A tryptophan on a β-strand, flanked by acidic residues, is the landmark of this site on an immunity protein 63 domain-containing protein from Alphaproteobacteria. Nearby helices add tyrosines and arginines. The binder is a 92-residue helical minibinder.

Target sequence: MTPSQQQKLLDDLHGEIARCASLIDAPSDMLPGVAKSVDGTWISLGWHDADDGGDEAGWYLSLMRNEDGHDWELAEVLANSPDYLLYVLLDEMTAKLAKADPKAGDQRIAWFAAQEALLGRLNPVWRDRTAARHAQALMT

Starting design: MSEREERLREFREELERAADEIFEAAVRFLRRNLRGLPREIQEDILRIRIREEFHGLVSPGDISDEEFEIFFEVYRELGKRMRRLVREESER

This is the structural model for those sequences.
Amino acid sequence: MTPSQQQKLLDDLHGEIARCASLIDAPSDMLPGVAKSVDGTWISLGWHDADDGGDEAGWYLSLMRNEDGHDWELAEVLANSPDYLLYVLLDEMTAKLAKADPKAGDQRIAWFAAQEALLGRLNPVWRDRTAARHAQALMT
Amino acid sequence: MSEREERLREFREELERAADEIFEAAVRFLRRNLRGLPREIQEDILRIRIREEFHGLVSPGDISDEEFEIFFEVYRELGKRMRRLVREESER
């Protein structure tokens, strides 16, 4: 993958994230950056060799976050299959939006419903994925 | 072995023991509570559970850069074990 191809892939991904954020009225400060920042979230693209754990060699997208001076990887996907990275990012973004909604109060059931509704405006598969997790959480 | 190197070795050993305990609990939880769920949902639930339990082992502001590298290595391996577990259970 050439540098030009790498930049186009990242630009297209950031464009899709901004489109999703617009559909759920997310403020721009929730969007990931193009570079590492203190206490920030960003997306990086890099080559990874095959490893003994069965991960194939290839170009990977990584959703990264800095917390208390340390960088965490929240998700990693092959660059040609970004859906899971988008899901992880938007699942977290919609959770934040749901908890900030004053109508939801301080109740987990209301937060879950609000988050699921936001995800449903983006992708019903993502909504159903999170709803299954929420249903399991309510059984414990 | 210096005092610093001994502390790092002990730090790793403690994290590896805790990771083993977290993994064993994840196996039990998967088998008891998540049977019948699609593989991707099982992975989502276990990923979040393991992250919360493992991150709770340390206060991130209280560890050195060297300790964080060890912490990240053990966490990454725990994640690989979890993904392998879910794959194997879904193939039964």
């Amino acid at each position: 993958m050439t540098p030009s191809q790498q930049q186009k892939l990242l630009d297209d991904l950031h464009g899709e994230i901004a489109r999703c954020a617009s559909l759920i009225d997310a403020p721009s400060d929730m969007l990931p950056g193009v570079a590492k920042s203190v206490d920030g979230t960003w997306i990086s693209l890099g080559w990874h060799d095959a490893d003994d754990g069965g991960d194939e060699a290839g170009w990977y997208l990584s959703l990264m976050r800095n917390e208390d001076g340390h960088d965490w990887e929240l998700a990693e996907v092959l660059a040609n299959s970004p859906d899971y990275l988008l899901y992880v990012l938007l699942d977290e973004m919609t959770a934040k939006l749901a908890k900030a909604d004053p109508k939801a109060g301080d109740q987990r059931i209301a937060w879950f419903a609000a988050q699921e509704a936001l995800l449903g405006r983006l992708n019903p598969v993502w909504r159903d994925r999170t709803a299954a997790r929420h249903a399991q959480a309510l059984m414990t | 072995m210096s005092e610093r190197e001994e502390r790092l070795r002990e730090f790793r050993e403690e994290l590896e023991r805790a990771a083993d305990e977290i993994f064993e609990a994840a196996v039990r939880f998967l088998r008891r509570n998540l049977r019948g769920l699609p593989r991707e949902i099982q992975e989502d639930i276990l990923r979040i559970r393991i992250r919360e339990e493992f991150h709770g082992l340390v206060s991130p502001g209280d560890i050195s850069d060297e300790e964080f590298e060890i912490f990240f290595e053990v966490y990454r391996e725990l994640g690989k074990r979890m993904r392998r577990l879910v794959r194997e259970e879904s193939e039964r």

At the outset, the binder's second helix lies against the target's Y84, R129 and R133, and its third reaches that tryptophan, W72. Every structure and outcome here is computed: a prediction of the interface, not an experiment, decides each comparison. Each trial makes one substitution in the working design, the best so far.

For G to Q at position 79, the predicted change in binding is an increase. Neither residue keeps a steady contact with the target, so the contacts offer no explanation. The position is in the third helix, which glutamine may stabilize better than flexible glycine does. Q79 joins the working design.

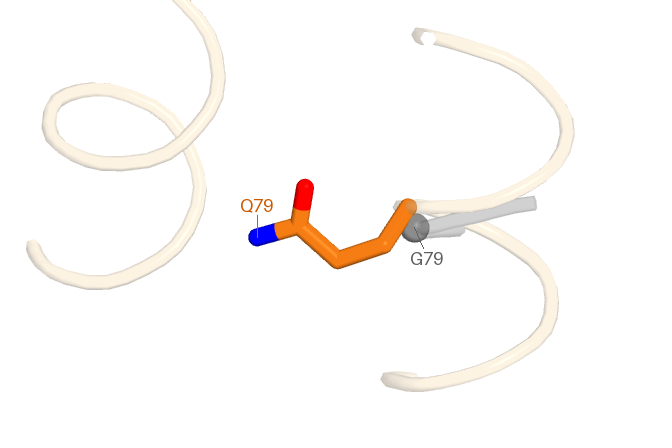
G to Q at position 79, with the old side chain gray and the new one orange; target residues, blue in these close-ups, are too distant to appear. These views use one predicted model apiece and draw its polar contacts as dashes; the text counts only contacts that most of the models share.

With R to H at position 51, the binder is predicted to hold the target far less firmly. R51, in the second helix, forms a salt bridge with the target's E92, whereas the variant cannot be placed reliably. Histidine is shorter and mostly uncharged, so it probably cannot replace that bridge. Arginine stays.

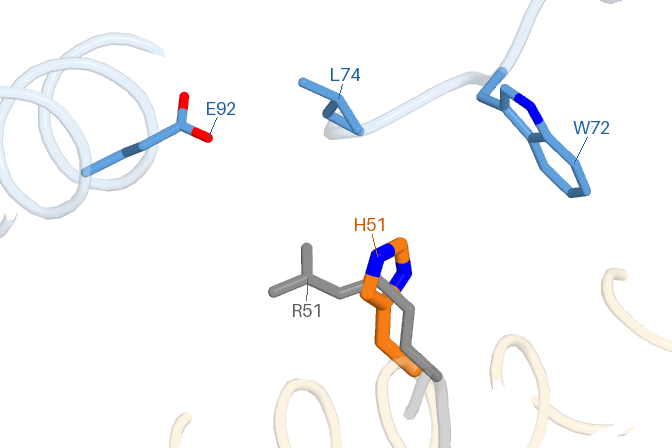
R to H at position 51, with the target's W72, L74 and E92.

Given R to Q at position 47, the modelled binder falls far short of the working design. R47, a helical turn earlier, hydrogen-bonds to the target's Y84. Glutamine can also donate hydrogen bonds, yet no convincing complex emerges, suggesting that arginine's reach or charge matters. R47 is retained.

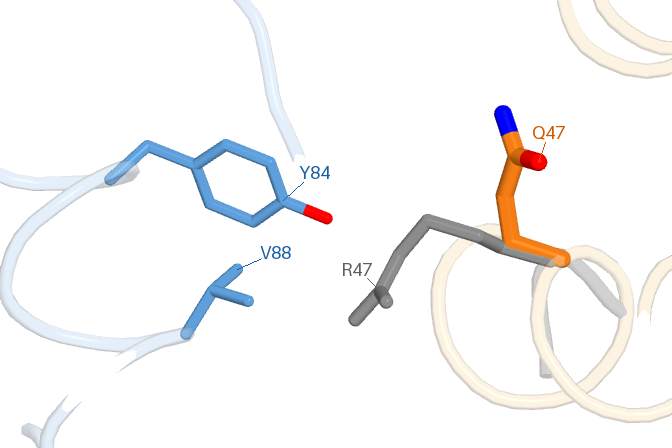
R to Q at position 47, overlaid on the earlier design's pose, with the target's Y84 and V88.

After L to N at position 34, predicted binding deteriorates sharply. L34 sits in the loop before the second helix and rests against the target's Q136. With asparagine the binding mode becomes uncertain; a small polar group may be a poor substitute for leucine's nonpolar surface. Leucine is kept.

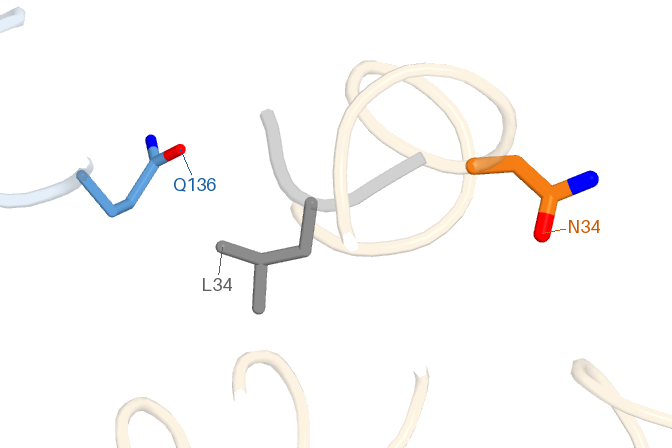
L to N at position 34, overlaid on the earlier design's pose, with the target's Q136.

Under I to S at position 48, computed binding is much worse. I48, in the second helix, lies against the target's R133, whose long stem offers hydrophobic surface despite the charged tip. Serine presumably covers too little of it, and the variant has no dependable placement. Isoleucine remains.

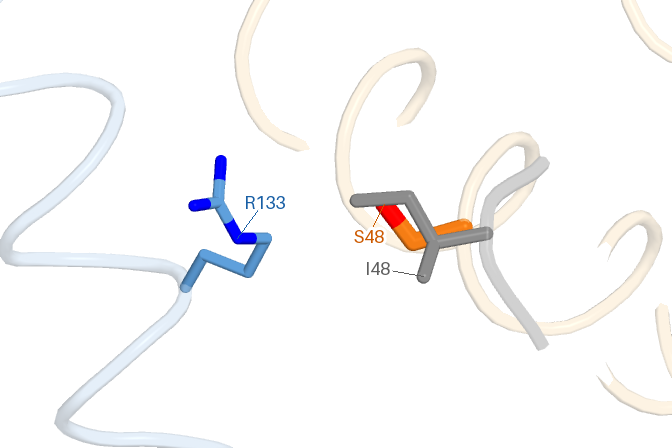
I to S at position 48, with the target's R133.

Y to F at position 75 is expected to be detrimental to binding. Y75, in the third helix, packs against the target's W72, which phenylalanine only grazes. Elsewhere, the binder's R51 loses its bridge to E92, and its F68 and F72 lose contact with the target's D71 and E73, respectively. The missing hydroxyl seems to affect how the whole binder sits, and tyrosine stays.

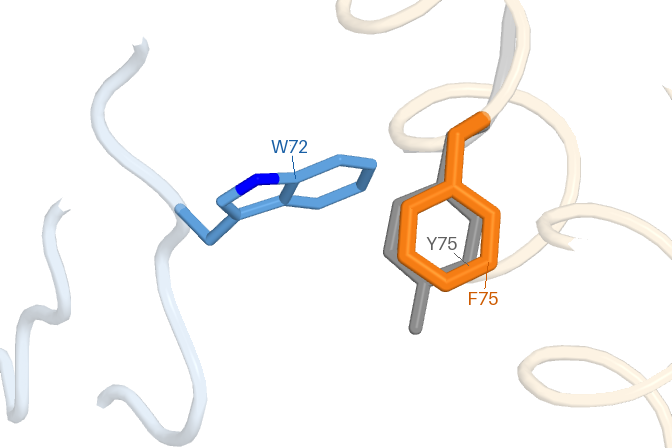
Y to F at position 75, with the target's W72.

For D to G at position 44, the predicted change is a large decrease in binding. D44 makes a salt bridge from the second helix to the target's R129. Glycine removes the charge and may also loosen the helix, and either could explain why no reliable pose is found. Aspartate is retained.

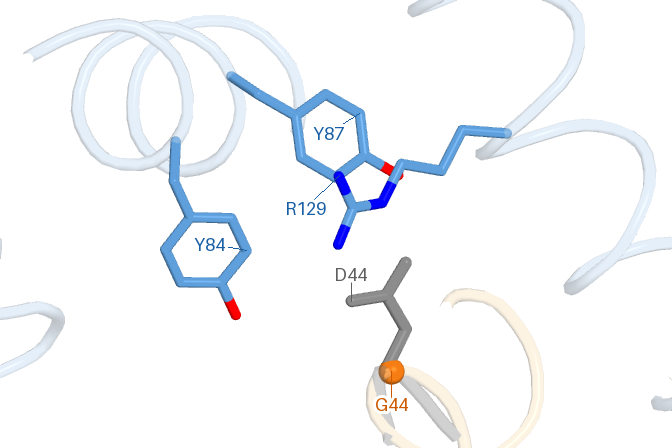
D to G at position 44, overlaid on the earlier design's pose, with the target's Y84, Y87 and R129.

With R to Y at position 47, the binder's predicted hold on the target is far weaker. Tyrosine has a hydroxyl that might replace arginine's hydrogen bond to the target's Y84, but it sits on a rigid, neutral ring. The complex is again poorly defined, and the substitution is dropped.

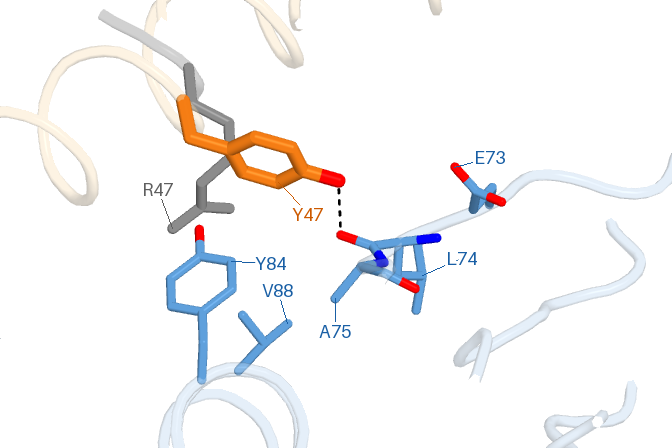
R to Y at position 47, with the target's E73, L74, A75, Y84 and V88.

With K to N at position 80, the binder badly underperforms the working design in the prediction. K80 reaches from the third helix to pair with D51 in a target loop. Asparagine is neutral and much shorter, so loss of that salt bridge plausibly accounts for the uncertain docking. Lysine stays.

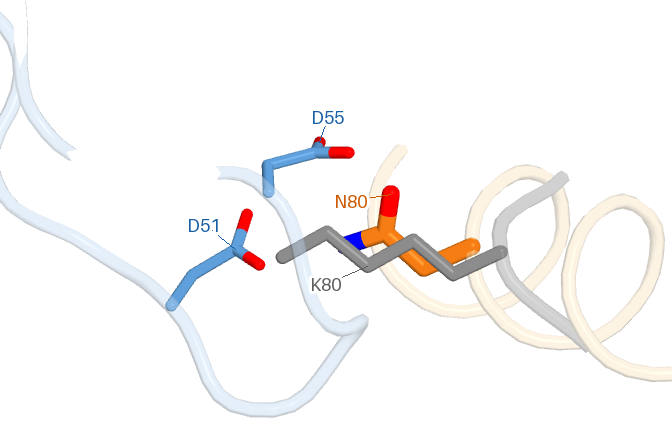
K to N at position 80, with the target's D51 and D55.

After D to E at position 44, modelled binding deteriorates severely. Glutamate keeps the charge that pairs with the target's R129 and adds just one methylene, yet it yields no trustworthy pose. Taken with glycine, this suggests that the carboxylate must sit at aspartate's distance from the backbone. D44 remains.

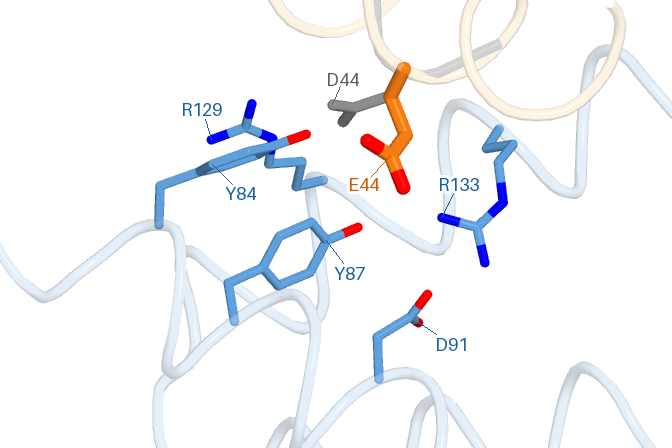
D to E at position 44, overlaid on the earlier design's pose, with the target's Y84, Y87, D91, R129 and R133.

Under I to W at position 48, predicted binding is far worse. Isoleucine's contact with the target's R133 gives way to an unresolved binding mode. Tryptophan is hydrophobic but probably too bulky; since serine also fares poorly, the space appears to suit a medium-sized nonpolar residue. I48 is kept.

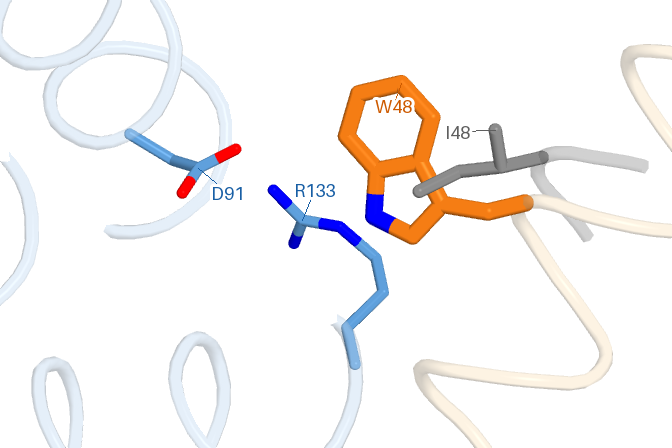
I to W at position 48, with the target's D91 and R133.

R to F at position 51 is predicted to harm binding. The bridge to the target's E92 goes, and the ring settles against W72 instead. The binder's D44 adds packing against R129, and its R76 gains a salt bridge to the target's E73. These contacts may explain why the loss is milder than with histidine, but arginine still leads and is retained.

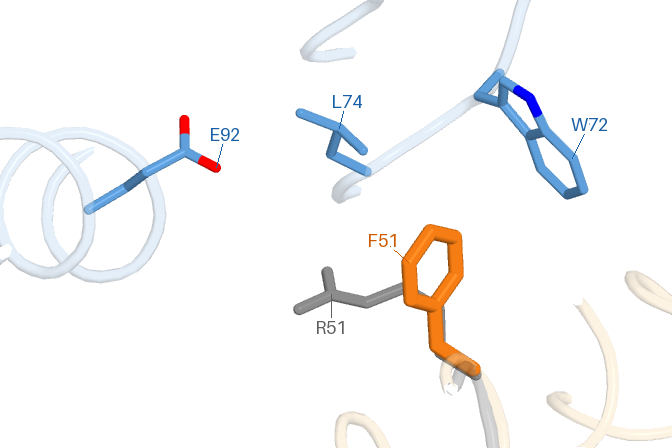
R to F at position 51, with the target's W72, L74 and E92.

For R to F at position 47, the computed change is a steep decrease in binding. Phenylalanine cannot make arginine's hydrogen bond to the target's Y84, and the variant finds no convincing placement. Amide and aromatic replacements all fall short, pointing to a need for a long, positively charged donor. R47 stays.

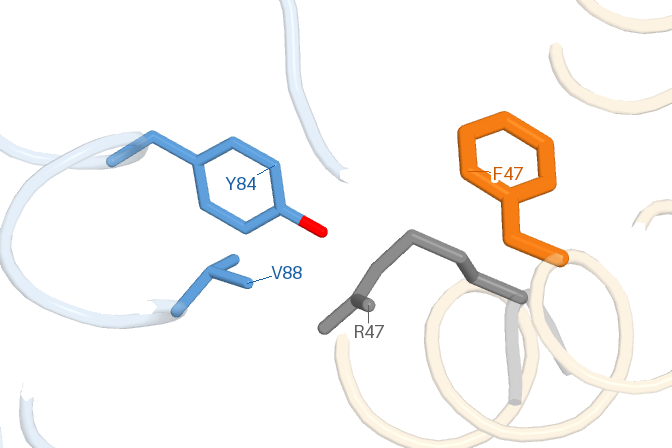
R to F at position 47, with the target's Y84 and V88.

With P to R at position 60, the binder is predicted to hold the target more firmly. In the working design, P60, in the loop before the third helix, makes a backbone hydrogen bond to the target's H70. Arginine shows no persistent contact, so the contacts leave the gain unexplained. R60 is carried forward.

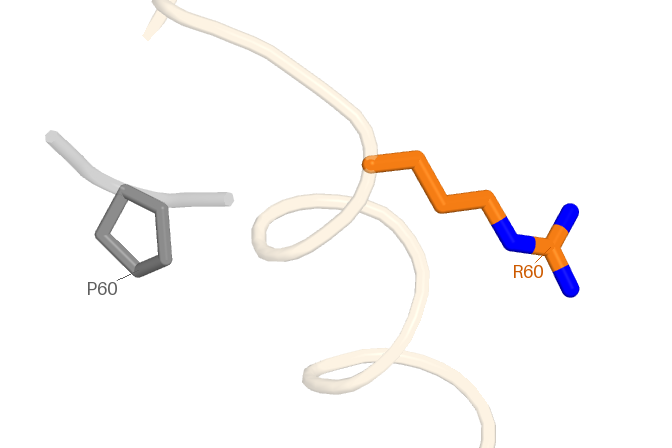
P to R at position 60, with the old binder overlaid on the new pose and no target residue near enough to draw.

Given E to H at position 77, the modelled binder performs about like the working design. Neither side chain engages the target steadily from this third-helix position, which may explain the tolerance. The binder's R51 picks up contact with the target's W72, without clear benefit, and glutamate stays.

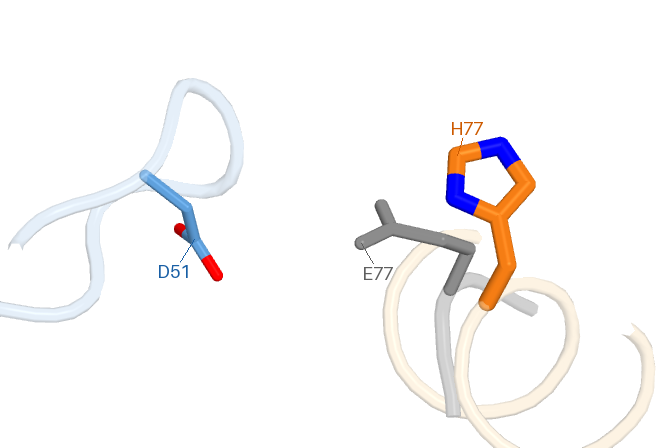
E to H at position 77, with the target's D51.

After F to I at position 68, predicted binding improves. From early in the third helix, F68 lies against the target's H70, D71 and W72, while isoleucine only brushes G69 and H70. The binder's F72 also loses contact with the target's E73. Reduced contact does not explain a gain, though the smaller side chain may ease the fit against the strand. I68 enters the working design.

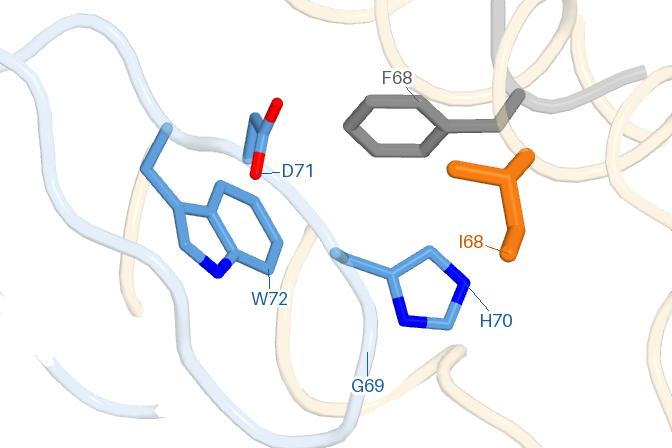
F to I at position 68, with the target's G69, H70, D71 and W72.

Under R to P at position 60, predicted binding is far better. R60, which by now bridges to the target's D68, gives way to a proline nestled against E67 and W72. The binder's R47 gains a hydrogen bond to the target's E76 backbone, its D65 gains one to H70, and its R51 shifts from L74 to A75. The binder's H55 and F72 leave the target's W72 and D71, respectively.

Proline is carried forward, reversing the earlier substitution. The only intervening change is at position 68, so the smaller isoleucine may allow this loop to seat in a way that phenylalanine does not.

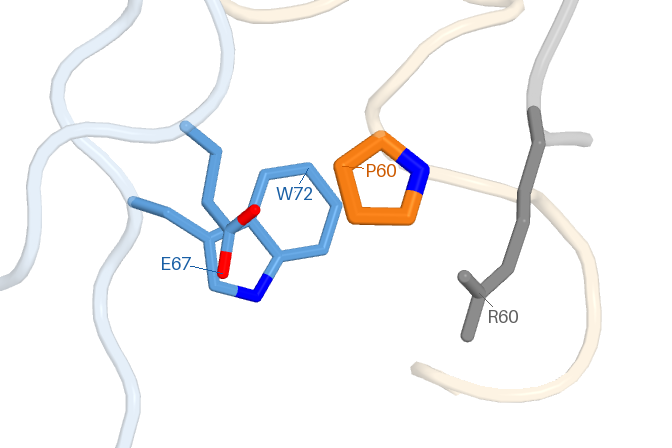
R to P at position 60, with the old binder overlaid on the new pose and the target's E67 and W72.

R to Q at position 51 is expected to be highly detrimental to binding. Arginine packs against the target's A75 and pairs with E92; glutamine rests on W72 instead, and the binder shifts. Its R47 loses the E76 backbone and its P60 leaves E67 and W72, while its H55 and I63 meet the target's W72 and H70. As with histidine and phenylalanine, the missing long, positive side chain is the likely cause. R51 stays.

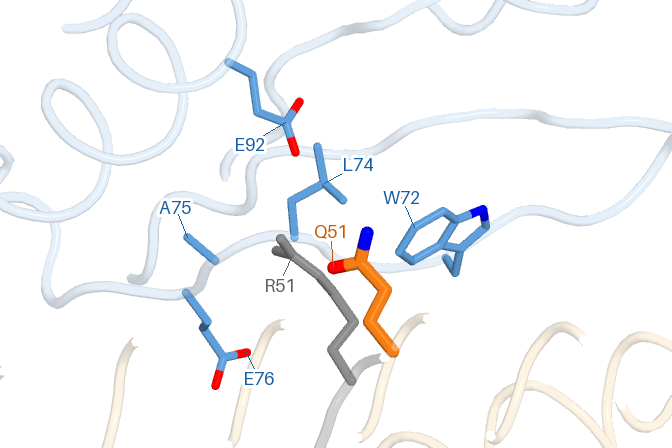
R to Q at position 51, with the target's W72, L74, A75, E76 and E92.

For Y to F at position 75, in the current working design, the predicted change is a large decrease in binding. Y75 now both packs against and hydrogen-bonds to the target's E76. Phenylalanine merely skims E73, while the binder's H55 regains the target's W72. The hydroxyl matters in both backgrounds, and its hydrogen bond here may explain the greater cost. Tyrosine is kept.

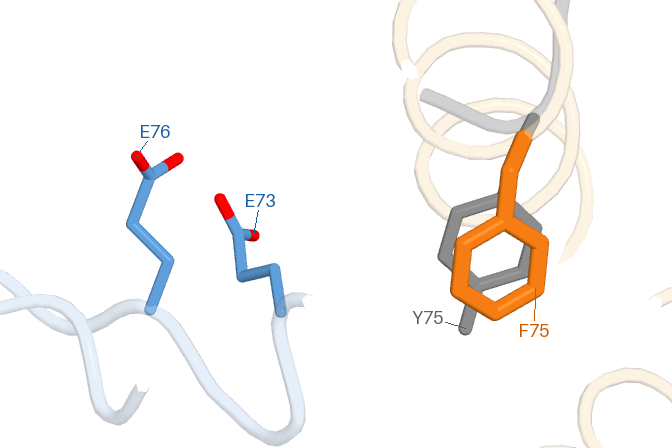
Y to F at position 75, with the target's E73 and E76.

The best design overall is the one obtained by restoring P60. It differs from the start only by G to Q at position 79 and F to I at position 68, yet its predicted binding is far better and its interface is confidently modelled.

Final design: MSEREERLREFREELERAADEIFEAAVRFLRRNLRGLPREIQEDILRIRIREEFHGLVSPGDISDEEIEIFFEVYRELQKRMRRLVREESER

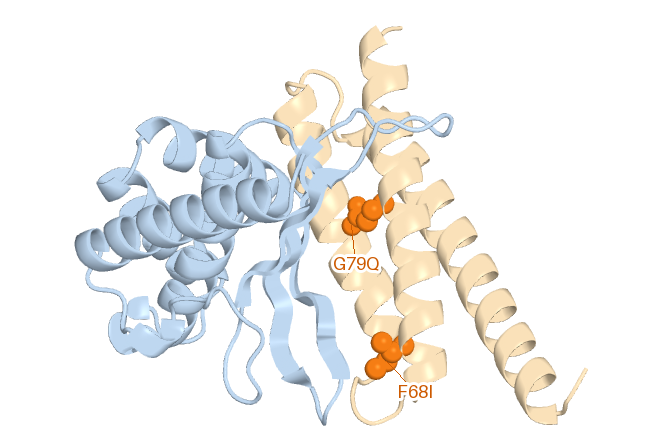
The final complex, with the target pale blue, the binder pale orange and the side chains that differ from the start as orange spheres.

For this target, the predictions favor precisely placed charges on the binder's second helix: aspartate at 44 for the target's R129 and Y84, arginine at 47 for Y84 and the E76 backbone, and arginine at 51 for E92. Alongside them, they favor medium-sized hydrophobic residues, with leucine at 34 against the target's Q136 and isoleucine at 48 against R133.

On the third helix, they favor tyrosine at 75 for the target's E76, lysine at 80 for D51, and glutamine over glycine at 79. Near the target's H70 and W72, the preferred combination is isoleucine at 68 with proline at 60. The binder's F71 and F72 also cover W72, and its R76, R83, R84 and R87 meet the target's E73 and G53–D55 loop, though none of these is varied.

The predictions argue against neutralizing the binder's charges at 44, 47, 51 or 80, lengthening D44, making I48 tiny or bulky, putting a small polar residue at 34, or removing the hydroxyl of Y75. They also caution against judging position 60 alone, since its preferred residue changes with the side chain at 68.